Scientist: The target is an ester cyclase from Actinomycetes, or possibly one domain of it: MEVLDGLYRRWLFEVWNGDFGVTGQILAPDFTGHWPNLEVRGPAEAADQVRRSHEYFTGVRTSLDVGPVIDGSGGDGMVAAGWSFHGAYRGGIPGATAEPGTPVSFRGQDIFRARDGRFAEYWVVSDVMGMMTALGALG

The starting antibody Fv, numbered sequentially along each chain, is: VH: QVQLQQSGAELVKPGASVKLSCKASGYGGILDASYWVKQRPGQGLEWIGEIIWYIGKTNFNEKFKSKATLTVDKSSSTAYMQLSSLTSEDSAVYYCTRGGFEMYWGQGTLVTVSA VL: DIQMTQSPASLSVSVGETVTITCRASENIKRVLAWYQQKQGKSPQLLVYAADKLKDGVPSRFSGSGSGTQYSLKINSLQSEDFGSYYCQHLYRPPYTFGGGTKLEIK

Backbone model:
Amino acid sequence: MEVLDGLYRRWLFEVWNGDFGVTGQILAPDFTGHWPNLEVRGPAEAADQVRRSHEYFTGVRTSLDVGPVIDGSGGDGMVAAGWSFHGAYRGGIPGATAEPGTPVSFRGQDIFRARDGRFAEYWVVSDVMGMMTALGALG
Amino acid sequence: QVQLQQSGAELVKPGASVKLSCKASGYGGILDASYWVKQRPGQGLEWIGEIIWYIGKTNFNEKFKSKATLTVDKSSSTAYMQLSSLTSEDSAVYYCTRGGFEMYWGQGTLVTVSA
Amino acid sequence: DIQMTQSPASLSVSVGETVTITCRASENIKRVLAWYQQKQGKSPQLLVYAADKLKDGVPSRFSGSGSGTQYSLKINSLQSEDFGSYYCQHLYRPPYTFGGGTKLEIK
Repeated sequence: MEVLDGLYRRWLFEVWNGDFGVTGQILAPDFTGHWPNLEVRGPAEAADQVRRSHEYFTGVRTSLDVGPVIDGSGGDGMVAAGWSFHGAYRGGIPGATAEPGTPVSFRGQDIFRARDGRFAEYWVVSDVMGMMTALGALG
Repeated sequence: QVQLQQSGAELVKPGASVKLSCKASGYGGILDASYWVKQRPGQGLEWIGEIIWYIGKTNFNEKFKSKATLTVDKSSSTAYMQLSSLTSEDSAVYYCTRGGFEMYWGQGTLVTVSA
Repeated sequence: DIQMTQSPASLSVSVGETVTITCRASENIKRVLAWYQQKQGKSPQLLVYAADKLKDGVPSRFSGSGSGTQYSLKINSLQSEDFGSYYCQHLYRPPYTFGGGTKLEIK
């Protein structure tokens, strides 16, 4: 319970706030991440996936809206949470018509499976379509 | 990791059409786009146009709007550019790139238009 | 369409010198600009994005700067592998036009 809560808060608030190397501390070496239409393997690829959002947005911050809901004991179990992403559009997203500096926010949900005190598997769904619509990238 | 593999060199006659391909590995998100770029021998780079993979939306440099047609085949992870009514002015290397700031470039395809 | 005016068109310089290449946009592009290096016979490669962000793996002797309509790429302490052509491109709104290029040659 306490261990998994701590792991999740490091993911949401440290990794997503730009401390990308933290993935090496909280994710298992055999980590598998399930982003929409993309399979991510290992802590380094997970860090790269998060880093991409900082290329298109400035002032990135996250908030924890729901949970985390934890089912497990010690360093093993499941973590589920609802979150919000906030930032300002930097520019460069293909097809987008919004001005650089446009505020952006969207919500999402995380599910993690933990093993031996580290996250081993991850599922994420987020309202990226709503974000792309707000930026005018969908026409 | 993103990799772009382009089709081989083309030798074509004036008035013909040619369809160039760009196999894109590592694409997987709604932000994925293909840009196409022309470079004549000894000349600079010209942006031809783009296609957004998720929705099929295209935007063109007006100079190329009637020359180029862009498509994608998601099942083979391949972007295509067809060039029509070829003239000697179309002889160039054509690059495909990943759109946006994480720009990856294919190796280029040489098109030579010769009678 | 946004026009990108790049200067100089060519430079003849020695290893160890500092070089500055400029691009002027015909309107404010809000720092949505990239710089590329193209070596002879090769595809262009990204050096700088968002006006001043260095792509991972690019040597720190490269730097980008600028805002509004005026942008620069600086190469400190030029090395032999830096010779080639350089291009700017805006990514602000389509068409995403390139500058005319700068050819950097050994003196």

All structures and binding outcomes here are computed, not measured.

With heavy G28L and F101D, does the binder become less sticky toward the target?

Colleague: Yes, it is predicted to be far less sticky. In CDR-H3, heavy F101 lies against target Y56, G91 and G92, while heavy G28 only grazes target P36 and N37. The variant has no reliable placement. Trading an aromatic ring for a small charged group may be costly, but the leucine could also contribute.

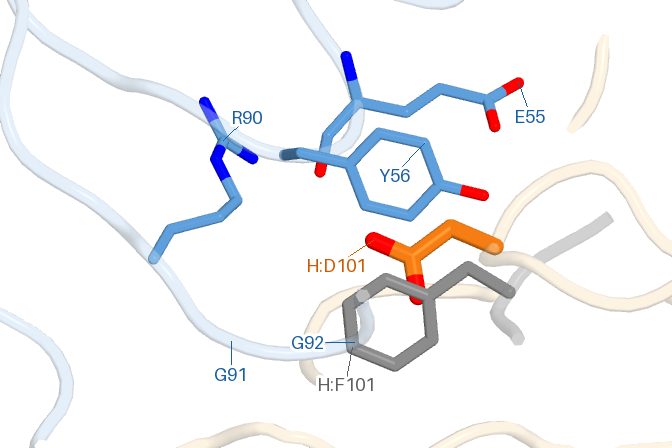
Heavy F101D near target E55, Y56 and R90–G92, with the old side chain gray, the new one orange and target residues blue. Each close-up shows one of several predicted models, with close polar atoms joined by dashes; the text follows the consensus of the predictions, so the two can differ.

Scientist: Do heavy L31I and F101W improve recognition of the target?

Colleague: Yes, predicted recognition improves, and this becomes the baseline. In CDR-H1, isoleucine keeps leucine's contacts with target I93 and M132 and adds Y56 and P94. Tryptophan keeps phenylalanine's contacts and adds hydrogen bonds to the backbone of target E55 and G91, plausibly helped by its ring NH. Heavy Y54 also gains a hydrogen bond to the target P94 backbone. Neither substitution can take sole credit.

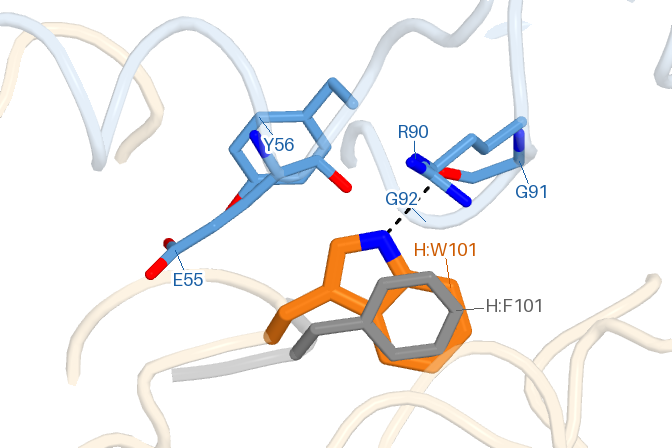
Heavy F101W near target E55, Y56 and R90–G92.

Scientist: Do heavy Y54W and W101H tend to improve or spoil binding?

Colleague: They tend to spoil it in the predictions. Heavy Y54, in CDR-H2, bonds to target P94 and rests on M132 and L138, whereas tryptophan there makes no lasting contact. The smaller histidine at heavy 101 stays against target E55, Y56 and G92 but loses the hydrogen bonds to E55 and G91. Either loss could matter.

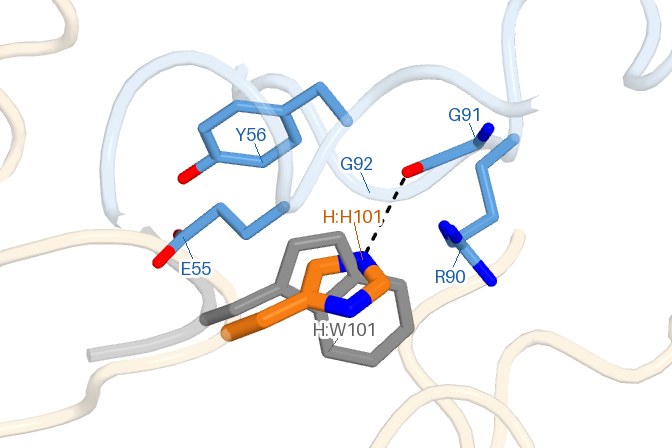
Heavy W101H near target E55, Y56 and R90–G92.

Scientist: Are light A50G and Y92W neutral as far as binding goes?

Colleague: No, the pair is predicted to be beneficial and is carried forward. Light 50, in CDR-L2, only brushes target R90 either way. In CDR-L3, tryptophan gives up tyrosine's hydrogen bond to target E99 but still covers E99 and P100, where a broader ring may suit. Heavy W101 gains a backbone hydrogen bond with target G92, and light Y49 reaches target R90, so the benefit may be partly indirect.

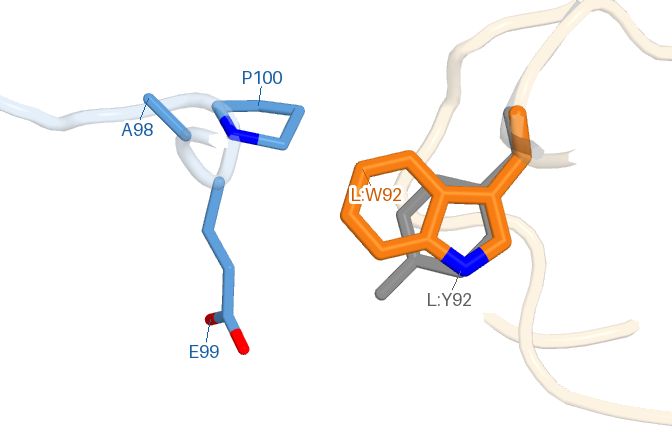
Light Y92W near target A98, E99 and P100.

Scientist: How would you rate heavy I55F with G99M?

Colleague: Very harmful, the predictions suggest. Heavy I55 sits against target L138, and heavy G99 lies at the fringe of target Y56. With both enlarged, no dependable binding arrangement emerges. Crowding or an altered CDR-H3 shape could be responsible.

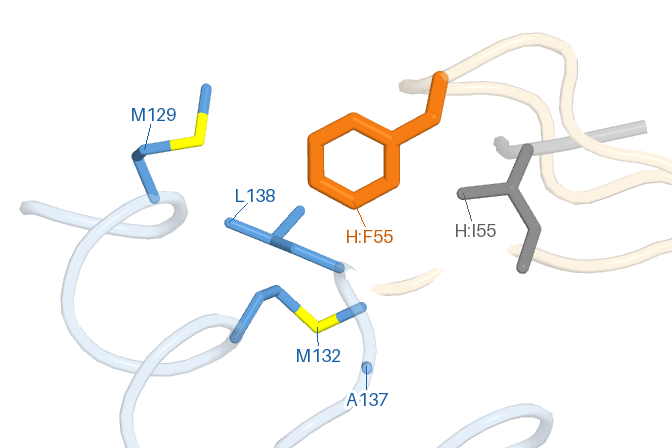
Heavy I55F near target M129, M132, A137 and L138.

Scientist: Is binding preserved, improved or reduced following heavy A33V and I55E?

Colleague: Predicted binding is sharply reduced, and the binder's position becomes uncertain. Heavy A33 touches target P94, where a branched valine may not fit. Glutamate at heavy 55 would put a charge beside the hydrophobic target L138. Their effects cannot be separated.

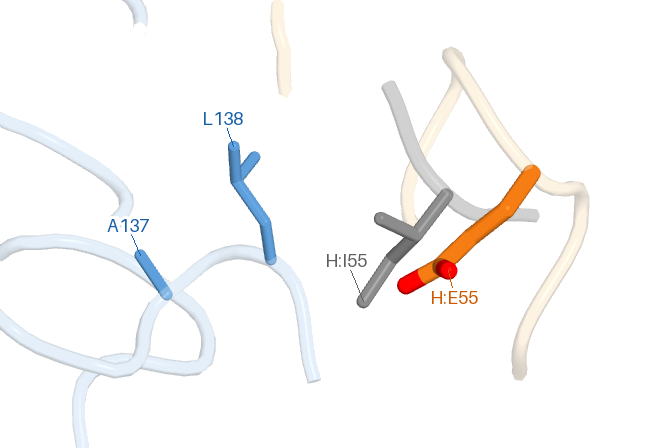
Heavy I55E, laid onto the earlier design's pose, near target A137 and L138.

Scientist: With heavy I52M alone, does the binder become less sticky?

Colleague: Yes, much less sticky by prediction. Heavy I52, in CDR-H2, nestles against target P94, and with methionine there is no convincing docked structure. Both side chains are hydrophobic, so I infer that isoleucine's compact, branched shape matters, either against the proline or in supporting its own loop.

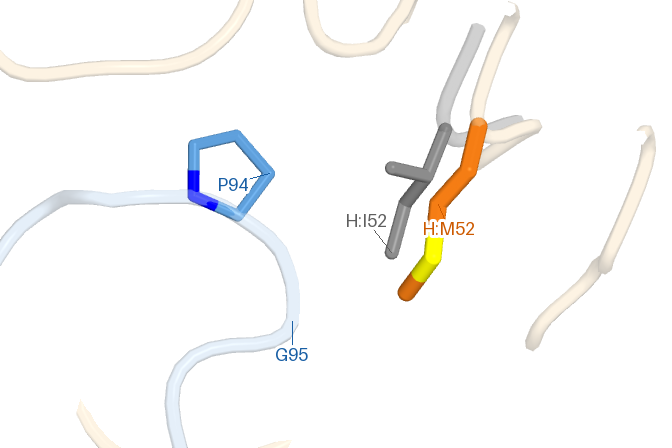
Heavy I52M, laid onto the earlier design's pose, near target P94 and G95.

Scientist: Do heavy I31F and light K30Y give better recognition?

Colleague: No, computed recognition worsens greatly, leaving no trustworthy pose. Heavy I31 fits against target Y56 and I93, where phenylalanine may be too bulky. Light K30, in CDR-L1, lies on target P100 and forms a salt bridge with E99, which uncharged tyrosine cannot replace.

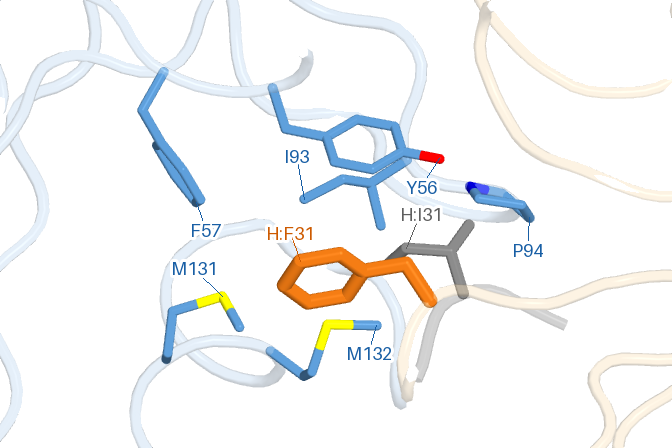
Heavy I31F near target Y56, I93, P94 and M132.

Scientist: Do heavy G28I, I31F and W101F together help or spoil binding?

Colleague: They are expected to spoil it badly, and the complex is no longer well defined. Heavy G28 skims target N37 and L38, so isoleucine adds bulk there, as phenylalanine does beside target Y56 and I93. Heavy 101 loses its ring NH. The starting design accommodates F101, which makes me suspect the CDR-H1 substitutions, though neither is isolated.

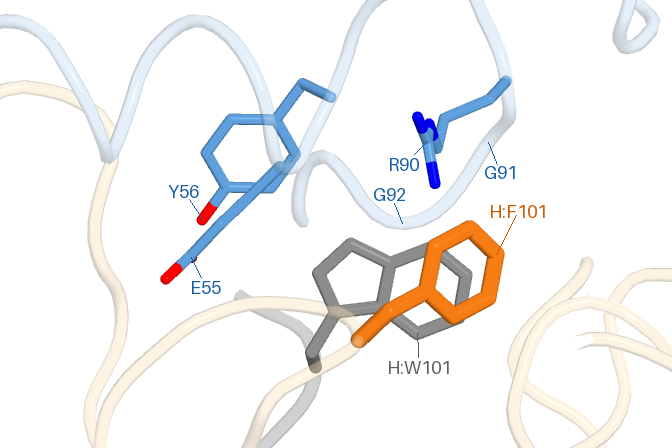
Heavy W101F near target E55, Y56 and R90–G92.

Scientist: Is the combination of heavy A33G, Y54N and W101I neutral?

Colleague: No, it is predicted to be highly detrimental, with no credible placement. All three side chains shrink. Heavy 33 loses the methyl that meets target P94, heavy 54 the ring against target M132, A137 and L138, and heavy 101 the ring against target Y56 and R90–G92. Together they probably remove too much contact surface.

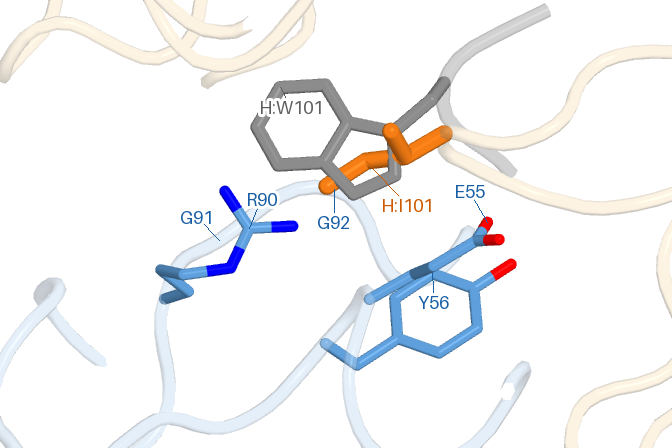
Heavy W101I near target E55, Y56 and R90–G92.

Scientist: How does heavy G100A rate?

Colleague: Beneficial, according to the predictions, so it joins the baseline. This CDR-H3 glycine offers a backbone hydrogen bond to target Y56, while alanine instead presses against target E55 and Y56. The methyl may fill a small gap or steady the loop. The gain comes even though heavy W101 loses its packing on target Y56 and its hydrogen bond to G91.

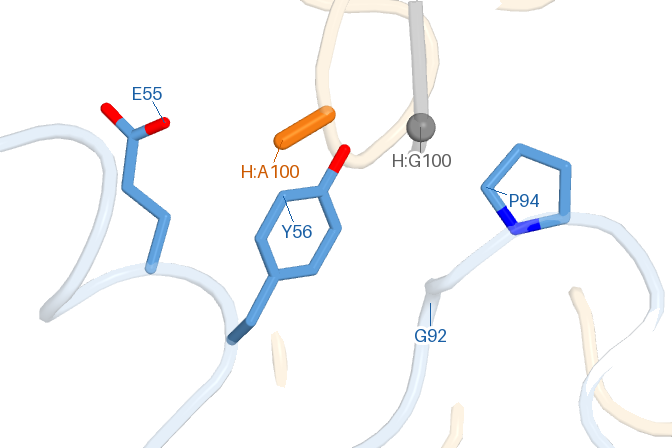
Heavy G100A near target E55, Y56, G92 and P94.

Scientist: Following heavy Y35H, is binding preserved, improved or reduced?

Colleague: Greatly reduced, as modelled. Heavy Y35 makes only glancing contact with target P94, and histidine makes nothing steady, which hardly explains so large a drop. However, heavy A100 shifts from target E55 toward P94, and heavy W101 loses its hydrogen bond to target E55. The tyrosine may help position CDR-H3.

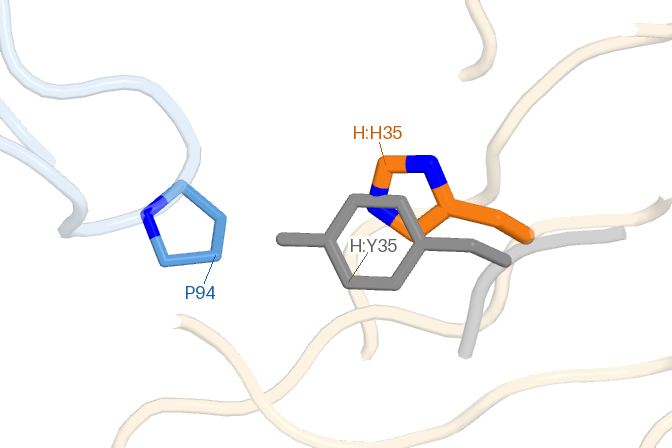
Heavy Y35H near target P94.

Scientist: With heavy E102R, heavy M103K and light K53V, does the binder become less sticky?

Colleague: No, it is predicted to become stickier, and all three enter the baseline. In CDR-H3, heavy M103 merely rests on target E55, whereas lysine forms a salt bridge with it. Heavy 102 has no persistent contact before or after. Light 53 stays at the edge of target R90, though valine removes a positive charge near that arginine. Better charge matching is a plausible reason, but no substitution is isolated.

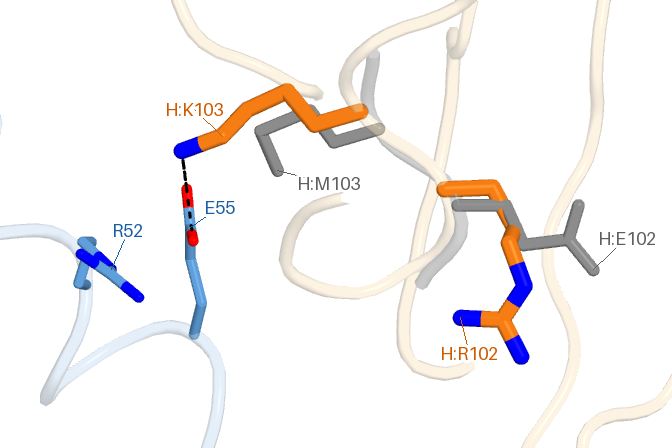
Heavy M103K and E102R near target R52 and E55.

Scientist: Do light V32S and Y49N improve recognition?

Colleague: No, predicted recognition is far worse. Light V32, in CDR-L1, contacts target G91, and serine loses that contact. Light Y49, a framework residue, lies across target E55 and R90, while asparagine makes only a hydrogen bond to R90. That bond apparently cannot make up for the lost packing.

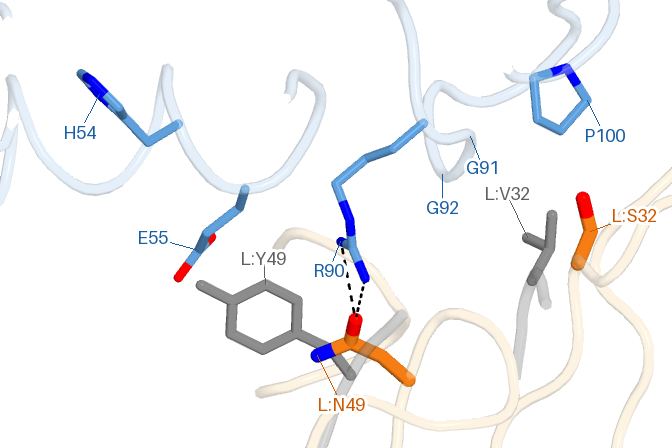
Light Y49N and V32S near target E55, R90 and G91.

Scientist: Do heavy Y54N and light W92F tend to improve binding or spoil it?

Colleague: The predicted tendency is to spoil it. Asparagine loses tyrosine's hydrogen bond to target P94 and its contacts with M132 and L138, and neighboring heavy I55 also leaves L138. Phenylalanine at light 92 keeps target P100 but no longer covers E99. Both smaller side chains seem to leave useful surface uncovered.

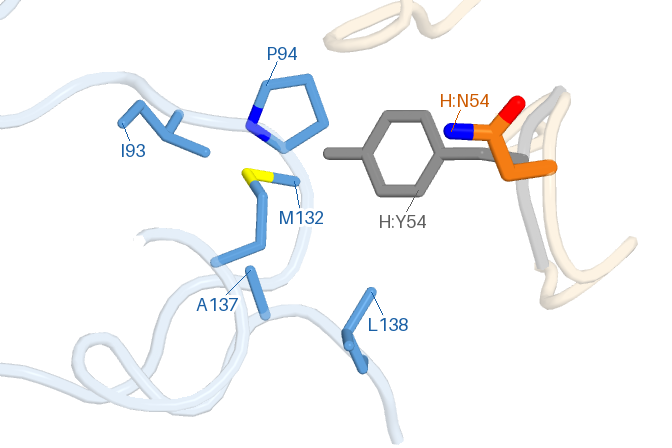
Heavy Y54N near target P94, M132, A137 and L138.

Scientist: Are heavy G29P and light Y49A neutral?

Colleague: No, they are computed to be detrimental. Heavy G29 shares a backbone hydrogen bond with target N37. Proline, which lacks a backbone NH and restricts the loop, loses it, and heavy G28 loses its bond to target R52. Alanine at light 49 gives up the contacts with target E55 and R90. Either substitution could account for the decline.

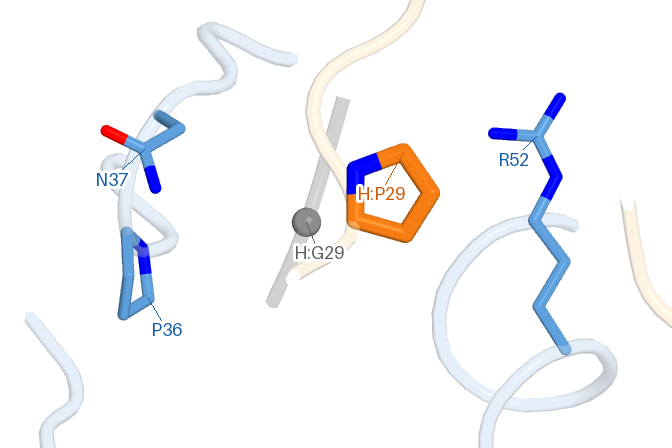
Heavy G29P near target P36, N37 and R52.

Scientist: Which design is best overall, and what does this target want?

Colleague: The best carries heavy L31I, G100A, F101W, E102R and M103K, with light A50G, K53V and Y92W. It has a confidently modelled interface and is predicted to bind far better than the start.

Its sequence is: VH: QVQLQQSGAELVKPGASVKLSCKASGYGGIIDASYWVKQRPGQGLEWIGEIIWYIGKTNFNEKFKSKATLTVDKSSSTAYMQLSSLTSEDSAVYYCTRGAWRKYWGQGTLVTVSA VL: DIQMTQSPASLSVSVGETVTITCRASENIKRVLAWYQQKQGKSPQLLVYGADVLKDGVPSRFSGSGSGTQYSLKINSLQSEDFGSYYCQHLWRPPYTFGGGTKLEIK

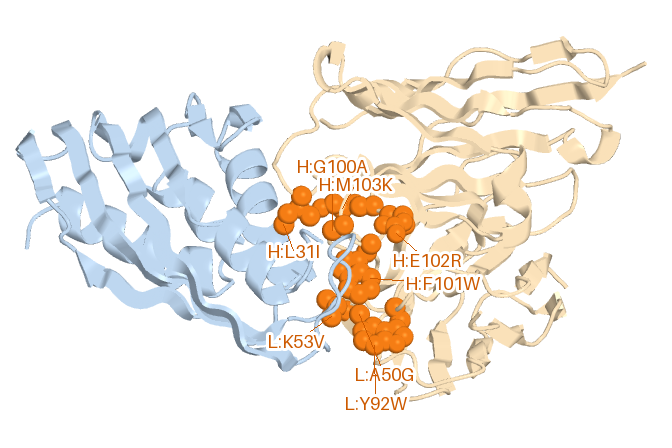
The whole final complex, with the target pale blue, the binder pale orange and side chains that differ from the start as orange spheres.

Colleague: The predictions favor gripping the target's R90–P100 loop and the helix bearing E55 and Y56. That means a large aromatic able to donate a hydrogen bond at heavy 101, a small alanine at heavy 100, and a positive charge at heavy 103 facing target E55. Around target I93, P94, M132 and L138, they favor isoleucines at heavy 31, 52 and 55, alanine at heavy 33 and tyrosine at heavy 54, with heavy Y35 probably giving support.

On the light chain, they favor K30 and W92 against target E99 and P100, V32 against target G91, and Y49 across target E55 and R90.

They argue against heavy I52M and Y35H, each very costly alone. Less certainly, since these substitutions come in combinations, they discourage replacing heavy G28 or G29, adding bulk at heavy 31, 33 or 99, shrinking the contacting aromatics, and putting a negative charge at heavy 55 or 101.